# Side-chain swaps in a nanobody against a phage HK97-gp10 tail component

The nanobody covered a surface of strands and loops where aromatic side chains lay among charged ones, with helices at the edge. That surface belonged to an HK97-gp10 tail component from an uncultured Caudovirales phage. All structures and outcomes here came from modelling, with no experimental test.

Target sequence: MSAVVEKKKAFTKNQCHNIYVEAYEAGMKAGNEVGVPKFVVGDAIGLSNEIDYTKPTFIMDGLCGFAWVNIKPARGAFVNYLKSRQVGSNGYYGGFEIWVREFGQSVDRKTAFARAFADVLNKYGINASVGSRLD

Starting nanobody: QVQLVESGGGLVQSGDSLRLSCTASGRLSDLDIVGWYRQAPGKRRELVADIKSSGATYYADSVKGRFTISRDNTKDTVYLQMNSLKPEDTAVYYCNAIDRRLKREYWGKGTQVTVSS

Predicted starting complex, target first:
């Protein structure tokens, strides 16, 4: 009785699916809503801050980098669900890692995705943290 | 530092096939996830497909059933077989790789794919 009451009931596969969908949708919404200015990167004209459009230019959606979600411990119903869907991998430094593949190279959008994703997981008692790094 | 070099892009007709190659300067087996993004004019760069070192694959819904990703560790190369190409597939295709141990991400310079109607 008390051991059963003290243990959090394992999520069913259907519950895990619903949590994942909610987290993914929250992540996509957050990543899309980030107000990140688009940068045109190129050579300057003389001593000015103006871009020389006669030379190659690039369009960047904010700064470049990457982000991931880390779930600890790397076990339990939700992690098993992720493994069954081939989402994420065991981390080299512990936990179960989900690398944000969405949003191209935009670190701000990827981090926003990861944070919103992790916030949903934590709402359901799944211990999740966020990592990110500039290129 | 790992360099990723794409090849195999070009101009093709709607319905044609192309195979893209991405060759890594180091051992491909040391890269946890390798895949392809694409960027069409005026759009954000989007993930097309990737393959983990375990062999697990992911495909965007827009390419499922038409594109196949594979890897050959002996040639340090990842392939994207693109069948039934549509004008909507026109983009610059970029190879991408993640080293999760070193927390590094690498990008190729891209290869142009143009699909005419």
């Amino acid at each position: 009785m008390s051991a059963v009451v003290e243990k959090k009931k394992a999520f069913t596969k259907n519950q895990c699916h619903n949590i994942y969908v909610e987290a993914y949708e929250a992540g996509m919404k957050a990543g899309n809503e980030v107000g990140v200015p688009k940068f045109v990167v190129g050579d300057a004209i003389g001593l000015s801050n103006e871009i020389d459009y006669t030379k190659p230019t690039f369009i960047m959606d904010g700064l470049c980098g990457f982000a991931w979600v880390n779930i600890k411990p790397a076990r339990g119903a939700f992690v098993n669900y992720l493994k069954s869907r081939q989402v994420g991998s065991n981390g080299y430094y512990g936990g179960f890692e989900i690398w944000v593949r969405e949003f191209g190279q935009s670190v701000d959008r990827k981090t926003a995705f990861a944070r919103a994703f992790a916030d949903v997981l934590n709402k359901y008692g799944i211990n999740a943290s966020v990592g990110s790094r500039l290129d | 530092q790992v360099q990723l070099v794409e090849s195999g892009g070009g101009l093709v007709q709607s319905g044609d096939s192309l195979r893209l190659s991405c060759t890594a300067s180091g051992r491909l087996s040391d890269l946890d996830i390798v895949g392809w993004y694409r960027q069409a004019p005026g759009k954000r760069r989007e993930l097309v497909a990737d393959i983990k070192s375990s062999g697990a694959t992911y495909y965007a819904d827009s390419v499922k059933g038409r594109f196949t990703i594979s890897r050959d560790n002996t040639k340090d190369t990842v392939y994207l077989q693109m069948n039934s190409l549509k004008p909507e597939d026109t983009a610059v295709y970029y190879c991408n790789a993640i080293d999760r141990r070193l927390k590094r991400e690498y990008w190729g310079k891209g290869t142009q794919v143009t699909v005419s109607s």

Residues are numbered sequentially along each chain, not by an antibody scheme. Every swap was in the binder, and each trial was built on and compared with the reference, the best design up to that point.

## Trial 1

The swaps were A56S, R101K and K103R. Binder Ala56 in CDR2 rested against target Gln86. In CDR3, binder Arg101 lay against target Tyr92, while binder Lys103 touched target Trp68 and Trp99 and formed a salt bridge with Glu97.

The predicted effect was positive, and this became the reference. Binder Ser56 added a hydrogen bond to target Gln86, Lys101 preserved the old contacts, and Arg103 kept the salt bridge but left target Trp99. The new hydrogen bond may have helped, though no swap was isolated.

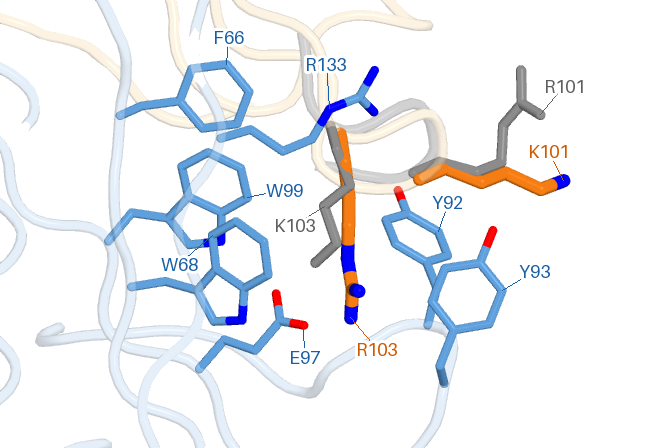
K103R and R101K near target Trp68, Tyr92 and Glu97, with old side chains gray, new ones orange and target residues blue. Dashes in these pictures mark polar contacts in a single prediction; the text goes by what most predictions agree on, which may be fewer bonds.

## Trial 2

I98P came with the reversions K101R and R103K. Binder Ile98 in CDR3 contacted target Trp99 and Arg101, while binder Lys101 and Arg103 met target Tyr92 and Glu97, respectively.

Predicted binding was weaker. Proline retained the isoleucine's contacts and binder Lys103 regained target Trp99, but binder Asp32 lost target Tyr92. Proline's rigid backbone may have shifted the neighboring loops.

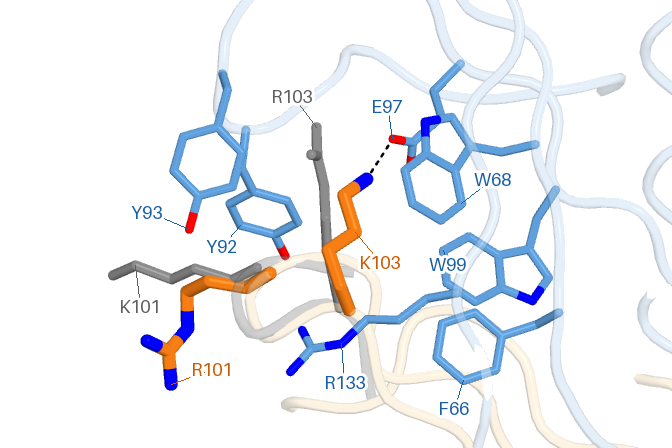
R103K and K101R beside target Trp68, Tyr92, Glu97 and Trp99.

## Trial 3

N96I, R103A and R104Y all fell in CDR3. Binder Asn96 hydrogen-bonded to target Arg101, Arg103 paired with target Glu97, and Arg104 sat near the like-charged target Arg133.

The result was a large predicted loss, with no reliable binding geometry. Removing both a hydrogen-bonding amide and a salt-bridging charge was a plausible cause.

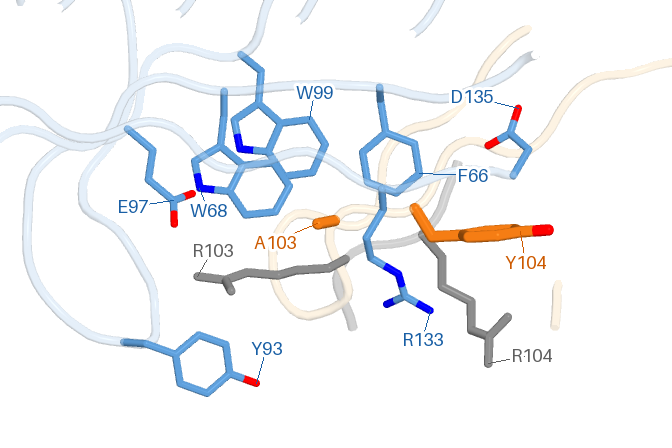
R103A and R104Y near target Glu97 and Arg133, with the variant overlaid on the earlier design's pose.

## Trial 4

Next came R100L, K101S and R103K. Binder Arg100 lay against target Tyr92 and Trp99, bonded to the Asn90 backbone and paired with Glu97. Binder Lys101 touched target Tyr92, and Arg103 also paired with target Glu97.

The variant was predicted to bind far more weakly and could not be placed with confidence. Lysine at 103 had been tolerated before, so suspicion fell on the shorter side chains at 100 and 101.

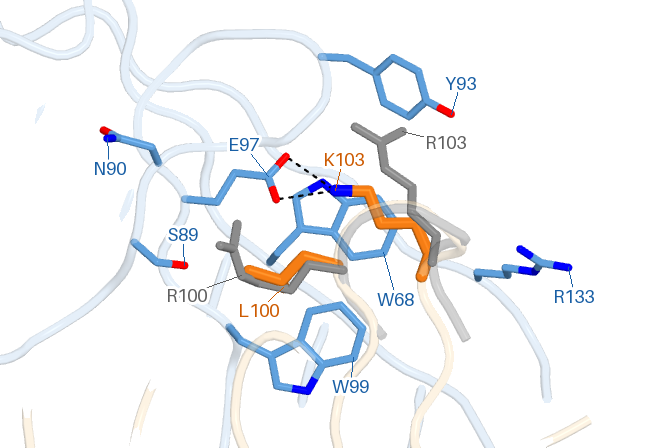
R103K and R100L among target Trp68, Asn90, Glu97 and Trp99.

## Trial 5

I98A, R100M and K101R altered the CDR3 stretch facing the target's aromatic rings. Binder Ile98 touched target Trp99 and Arg101, Lys101 touched target Tyr92, and Arg100 met both rings as well as target Asn90 and Glu97.

This set was predicted to strengthen binding and became the reference. Binder Ala98 still reached target Trp99, and binder Arg101 lay against target Tyr92. Binder Met100 kept both rings without arginine's polar bonds, suggesting that a long, flexible side chain was enough there. Binder Ser56 lost its hydrogen bond.

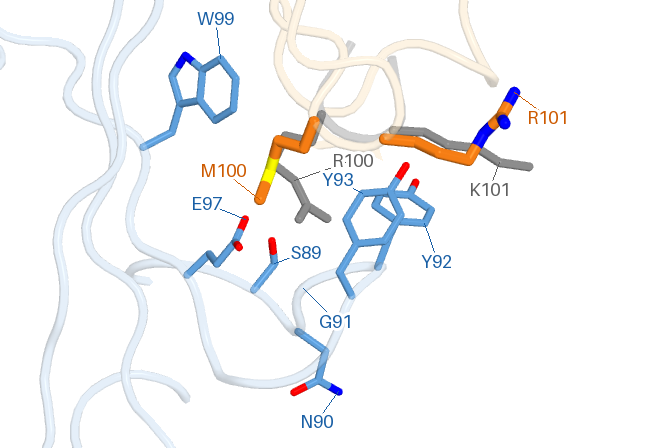
R100M and K101R next to target Asn90, Tyr92, Glu97 and Trp99.

## Trial 6

This trial combined V34E, M100L and R103W. Binder Val34 in CDR1 only grazed target Arg101, Met100 contacted target Tyr92 and Trp99, and Arg103 touched target Trp68 and Trp99 while pairing with Glu97.

Predicted binding fell sharply, and no dependable complex emerged. Tryptophan could not replace the salt bridge, and the glutamate may have been poorly accommodated.

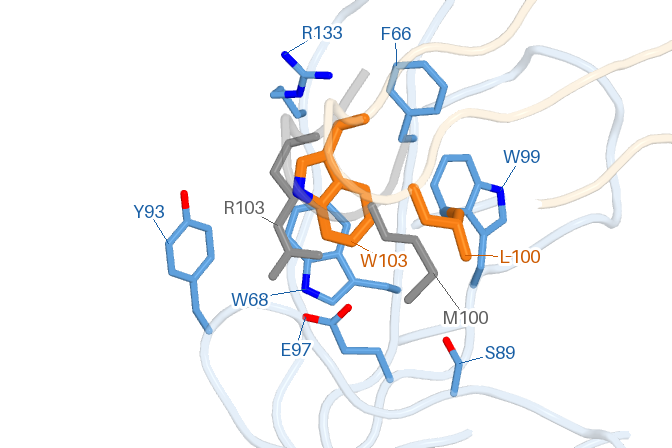
R103W and M100L with target Trp68, Glu97 and Trp99.

## Trial 7

The swaps were D50W and K52E in CDR2, plus R104G. Binder Asp50 formed a salt bridge with target Arg101, Lys52 hydrogen-bonded to the target Gln86 backbone, and Arg104 neighbored target Arg133.

The predicted effect was strongly negative. Binder Trp50 leaned on target Arg101 without offering a countercharge, Glu52 made no lasting contact, and Gly104 merely brushed target Phe66. Losing CDR2's polar anchors probably outweighed any relief of charge repulsion.

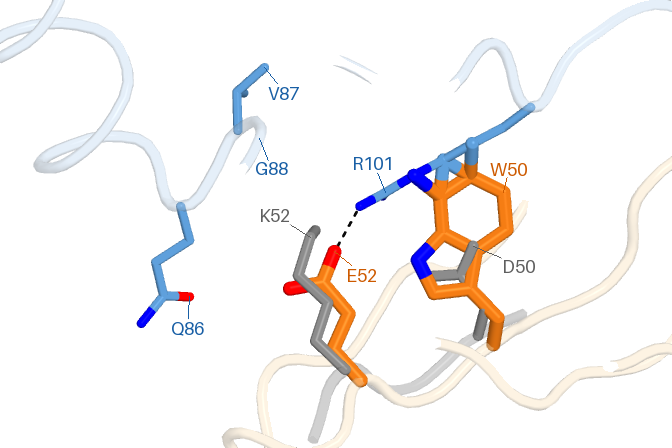
K52E and D50W facing target Gln86, Gly88 and Arg101.

## Trial 8

D32N, M100L and R103E were tried together. Binder Asp32 in CDR1 hydrogen-bonded to target Tyr92, Met100 lay against that same ring, and Arg103 paired with target Glu97.

A large predicted loss followed, leaving the binder's placement uncertain. Putting an acid where a cation had met target Glu97 was the likeliest problem.

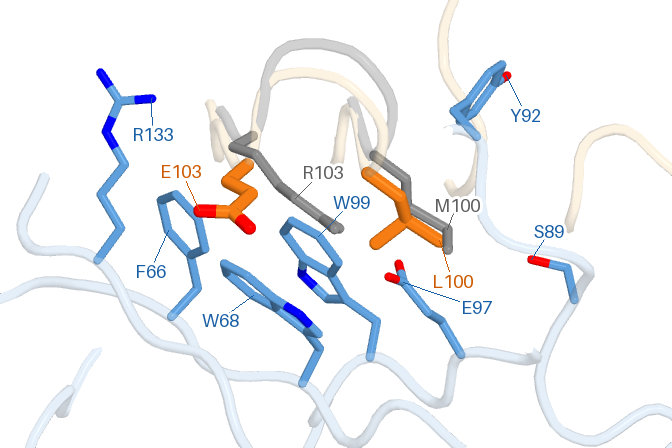
R103E and M100L near target Tyr92, Glu97 and Trp99, with the variant superimposed on the earlier design's pose.

## Trial 9

R104A and E105P changed the end of CDR3. Binder Arg104 sat near target Arg133. Binder Glu105 touched target Phe66 and paired with target Arg101, but also lay close to the like-charged Asp135.

Predicted binding was much weaker, with no trustworthy pose. Although both like-charge pairings were removed, proline may have distorted the backbone, or binder Arg104 may have had a role its contacts did not reveal.

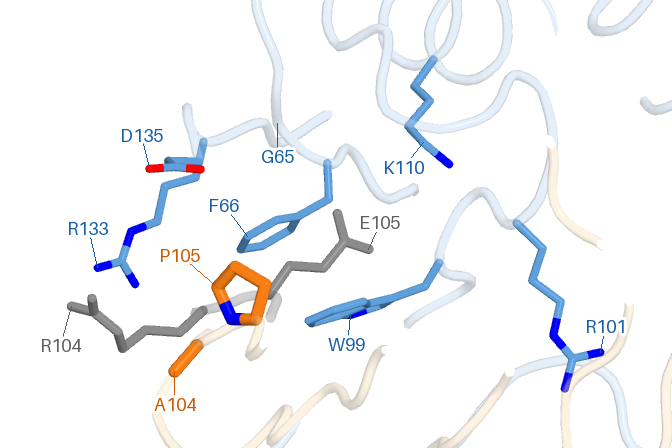
E105P and R104A near target Phe66, Arg101, Arg133 and Asp135.

## Trial 10

Here the swaps were I33M, N96F and A98G. Binder Ile33 in CDR1 contacted target Trp99 and Arg101, Asn96 hydrogen-bonded to that arginine, and Ala98 touched the tryptophan.

They were predicted to weaken binding greatly. Binder Met33 kept the old contacts, but Phe96 found no stable partner and Gly98 scarcely reached target Trp99. The lost hydrogen bond and methyl contact likely both mattered.

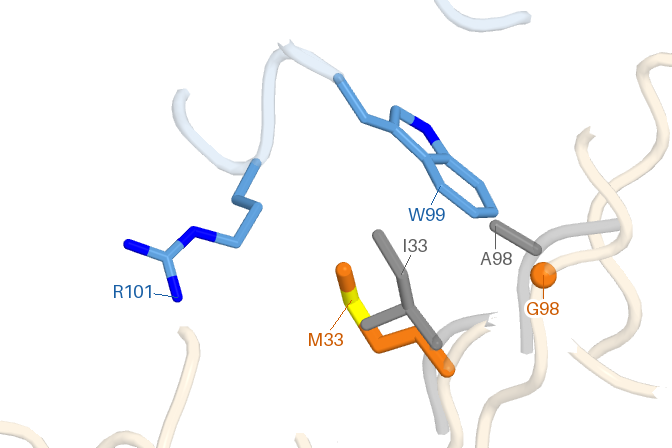
I33M and A98G against target Trp99 and Arg101.

## Trial 11

M100L was paired with R104M. Binder Met100 rested on target Tyr92 and Trp99, and Arg104 lay near target Arg133.

The predicted effect was negative. Binder Leu100 retained both rings, while Met104 only skimmed target Phe66. The contacts did not explain the loss, though branched leucine may have fitted less well than methionine.

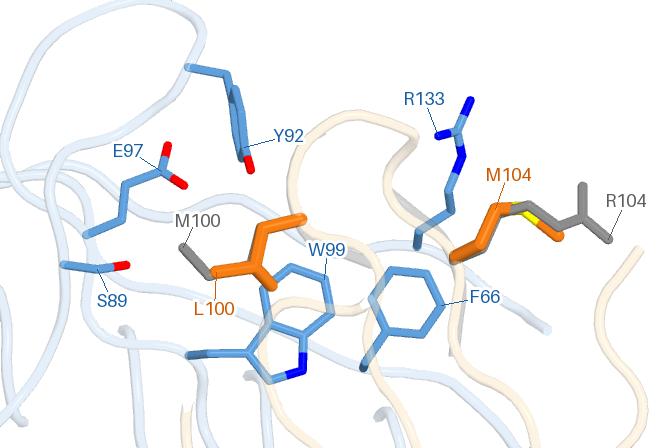
M100L and R104M with target Phe66, Tyr92, Trp99 and Arg133.

## Trial 12

A98V, R101Q and R103T all lay in CDR3. Binder Ala98 touched target Trp99, binder Arg101 touched target Tyr92, and binder Arg103 met target Trp68, Trp99 and Glu97.

This design was predicted to bind much more weakly. Valine and glutamine preserved their positions' contacts, whereas binder Thr103 kept target Trp68 but lost Trp99 and the salt bridge. That pointed to a need for length and charge at 103.

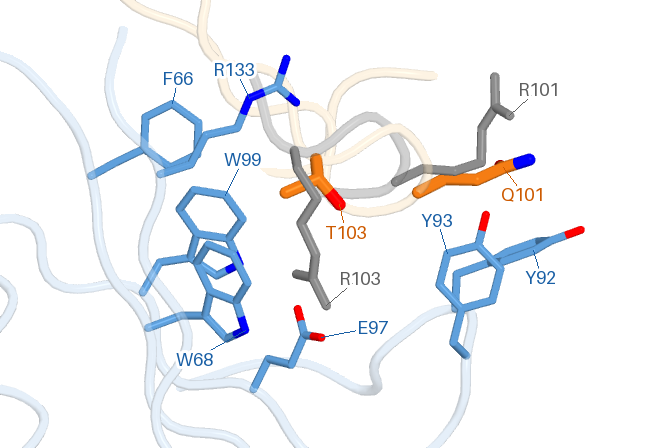
R103T and R101Q beside target Trp68, Tyr92, Glu97 and Trp99.

## Trial 13

The next set was I33T, L102M and R103H. Binder Ile33 contacted target Trp99 and Arg101, the Leu102 backbone bonded to target Arg133, and Arg103 paired with target Glu97.

The predicted loss was large, and the model settled on no clear pose. Histidine, shorter and mostly neutral, was probably a poor substitute for arginine, while threonine offered less nonpolar surface than isoleucine.

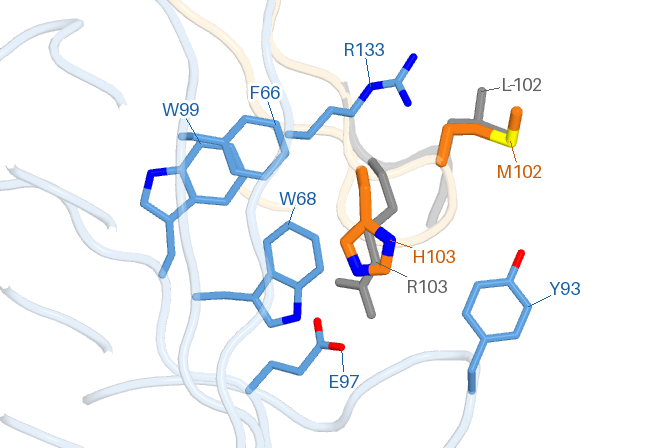
R103H and L102M near target Trp68, Glu97 and Arg133.

## Trial 14

D32G, D50E and R101S involved all three CDRs. Binder Asp32 and Arg101 both contacted target Tyr92, and binder Asp50 paired with target Arg101.

Predicted binding dropped steeply, without a credible docked arrangement. Glycine and serine probably left target Tyr92 poorly covered, and the longer acid at 50 could not be judged separately.

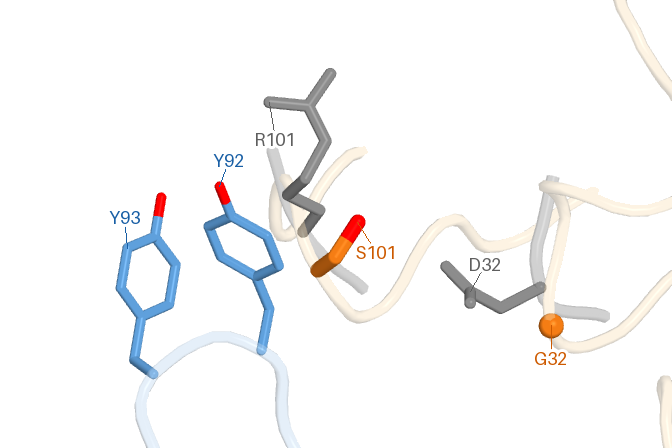
R101S and D32G next to target Tyr92 and Tyr93.

## Trial 15

This variant carried D32T, L102N and R104Y. Binder Asp32 hydrogen-bonded to target Tyr92, while the Leu102 backbone bonded to target Arg133, near binder Arg104.

The predicted effect was heavily negative. Binder Asn102 kept the backbone bond and Tyr104 settled against target Arg133, but Thr32 lost target Tyr92 and only brushed Ser89. The missing tyrosine contact may have cost more than the new contacts repaid.

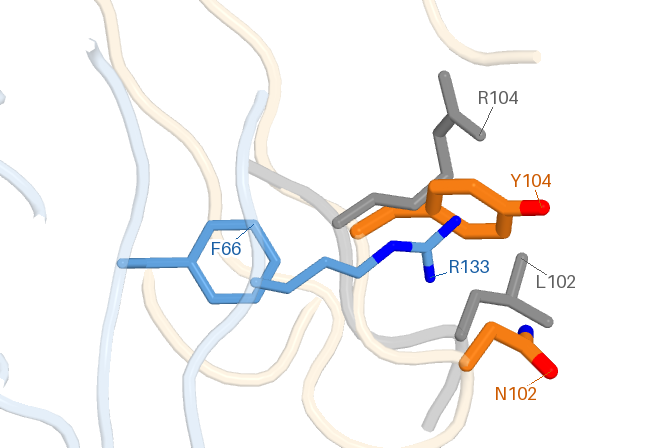
R104Y and L102N by target Phe66 and Arg133.

## Trial 16

D32T was combined with I33Q and S56L. Binder Asp32 bonded to target Tyr92, Ile33 touched target Trp99 and Arg101, and Ser56 rested against target Gln86.

Predicted binding was far weaker, and the orientation was unresolved. Disturbing adjacent CDR1 contacts was a likely cause, though leucine's bulk may have contributed.

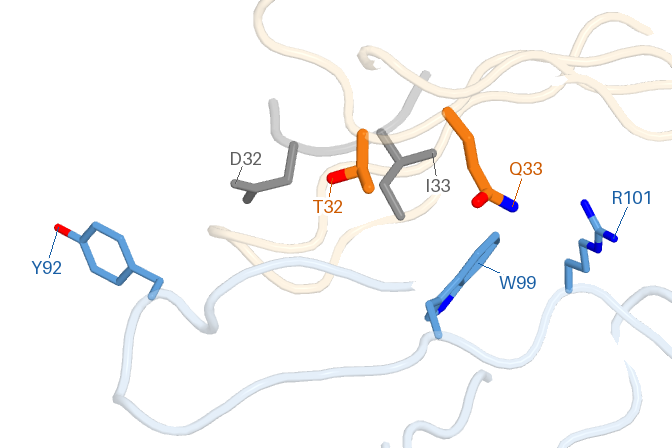
I33Q and D32T facing target Tyr92, Trp99 and Arg101.

## Trial 17

The swaps were S56A and E105T. Binder Ser56 touched target Gln86. Binder Glu105 contacted target Phe66 and paired with target Arg101, while sitting near the acidic Asp135.

This was a predicted gain, and both swaps entered the reference. Binder Ala56 kept target Gln86, and Thr105 kept target Phe66 while hydrogen-bonding to Asp135. Turning repulsion into a hydrogen bond plausibly outweighed the lost salt bridge, along with lost bonds from binder Arg44 to target Asp61 and binder Leu102 to target Arg133.

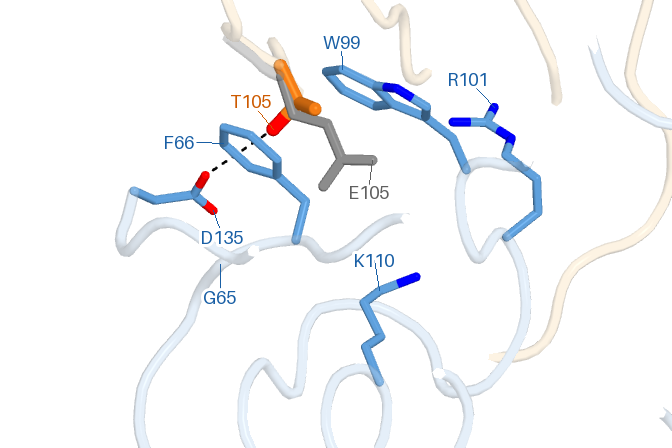
E105T among target Phe66, Arg101 and Asp135.

## Trial 18

K52S came with R103P. Binder Lys52 bonded to the backbone of target Gln86 and Gly88, and Arg103 touched target Trp68, Trp99 and Arg133 while pairing with Glu97.

The pair was predicted to weaken binding severely. The nanobody adopted a different pose, with Ser52 lacking a consistent partner and Pro103 against target Tyr24. Removing both anchors probably undid the original arrangement.

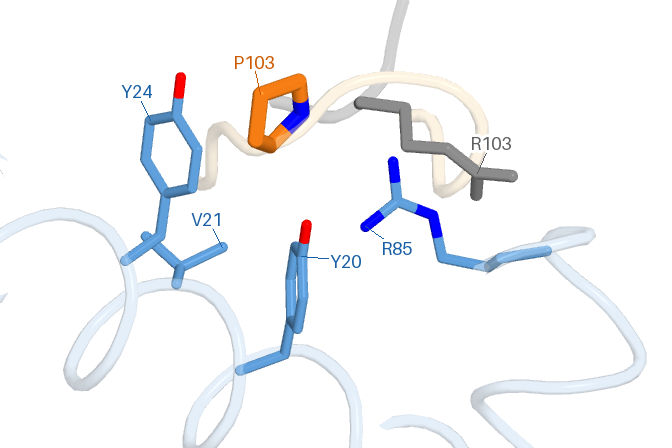
R103P with target Tyr20, Val21, Tyr24 and Arg85, with the old binder overlaid on the new pose.

## The resulting design

The best design came from trial 17 and differed from the start by I98A, R100M, K103R and E105T. It was predicted to bind far more tightly than the starting nanobody, with a confidently modelled interface.

Final sequence: QVQLVESGGGLVQSGDSLRLSCTASGRLSDLDIVGWYRQAPGKRRELVADIKSSGATYYADSVKGRFTISRDNTKDTVYLQMNSLKPEDTAVYYCNAADMRLRRTYWGKGTQVTVSS

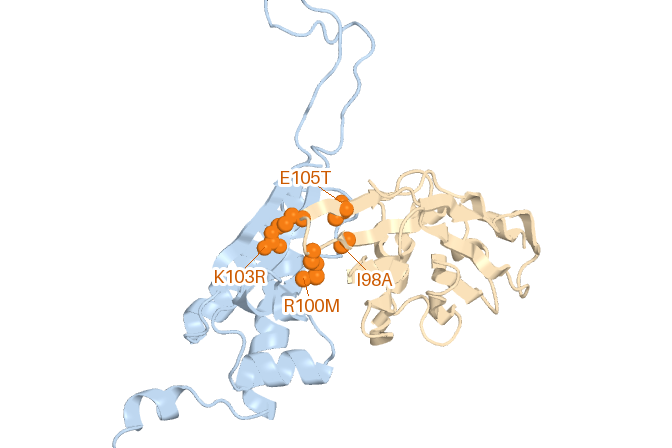
The whole final complex, with the target pale blue, the binder pale orange and side chains that differ from the start as orange spheres.

## What this target wants from a binder

The predictions favored a long cation at binder position 103, reaching target Glu97 beside Trp68 and Trp99. Every variant without arginine or lysine there suffered a large predicted loss. Around target Tyr92 and Trp99, they favored binder Asp32, Ile33, Ala98 and Met100, with arginine or lysine at 101.

Target Arg101 was best met by binder Asp50, Asn96 and framework Tyr37, and the target Gln86–Gly88 backbone by binder Lys52, with a small residue nearby at 56. At binder position 105, a neutral hydrogen-bond donor appeared to suit target Asp135 better than an acid.

The predictions argued against proline in CDR3, leucine at 100, and large nonpolar replacements for the polar partners of target Arg101. They also favored keeping binder Arg104, despite its like-charged neighbor. Because every trial combined swaps, each of these preferences remained an inference.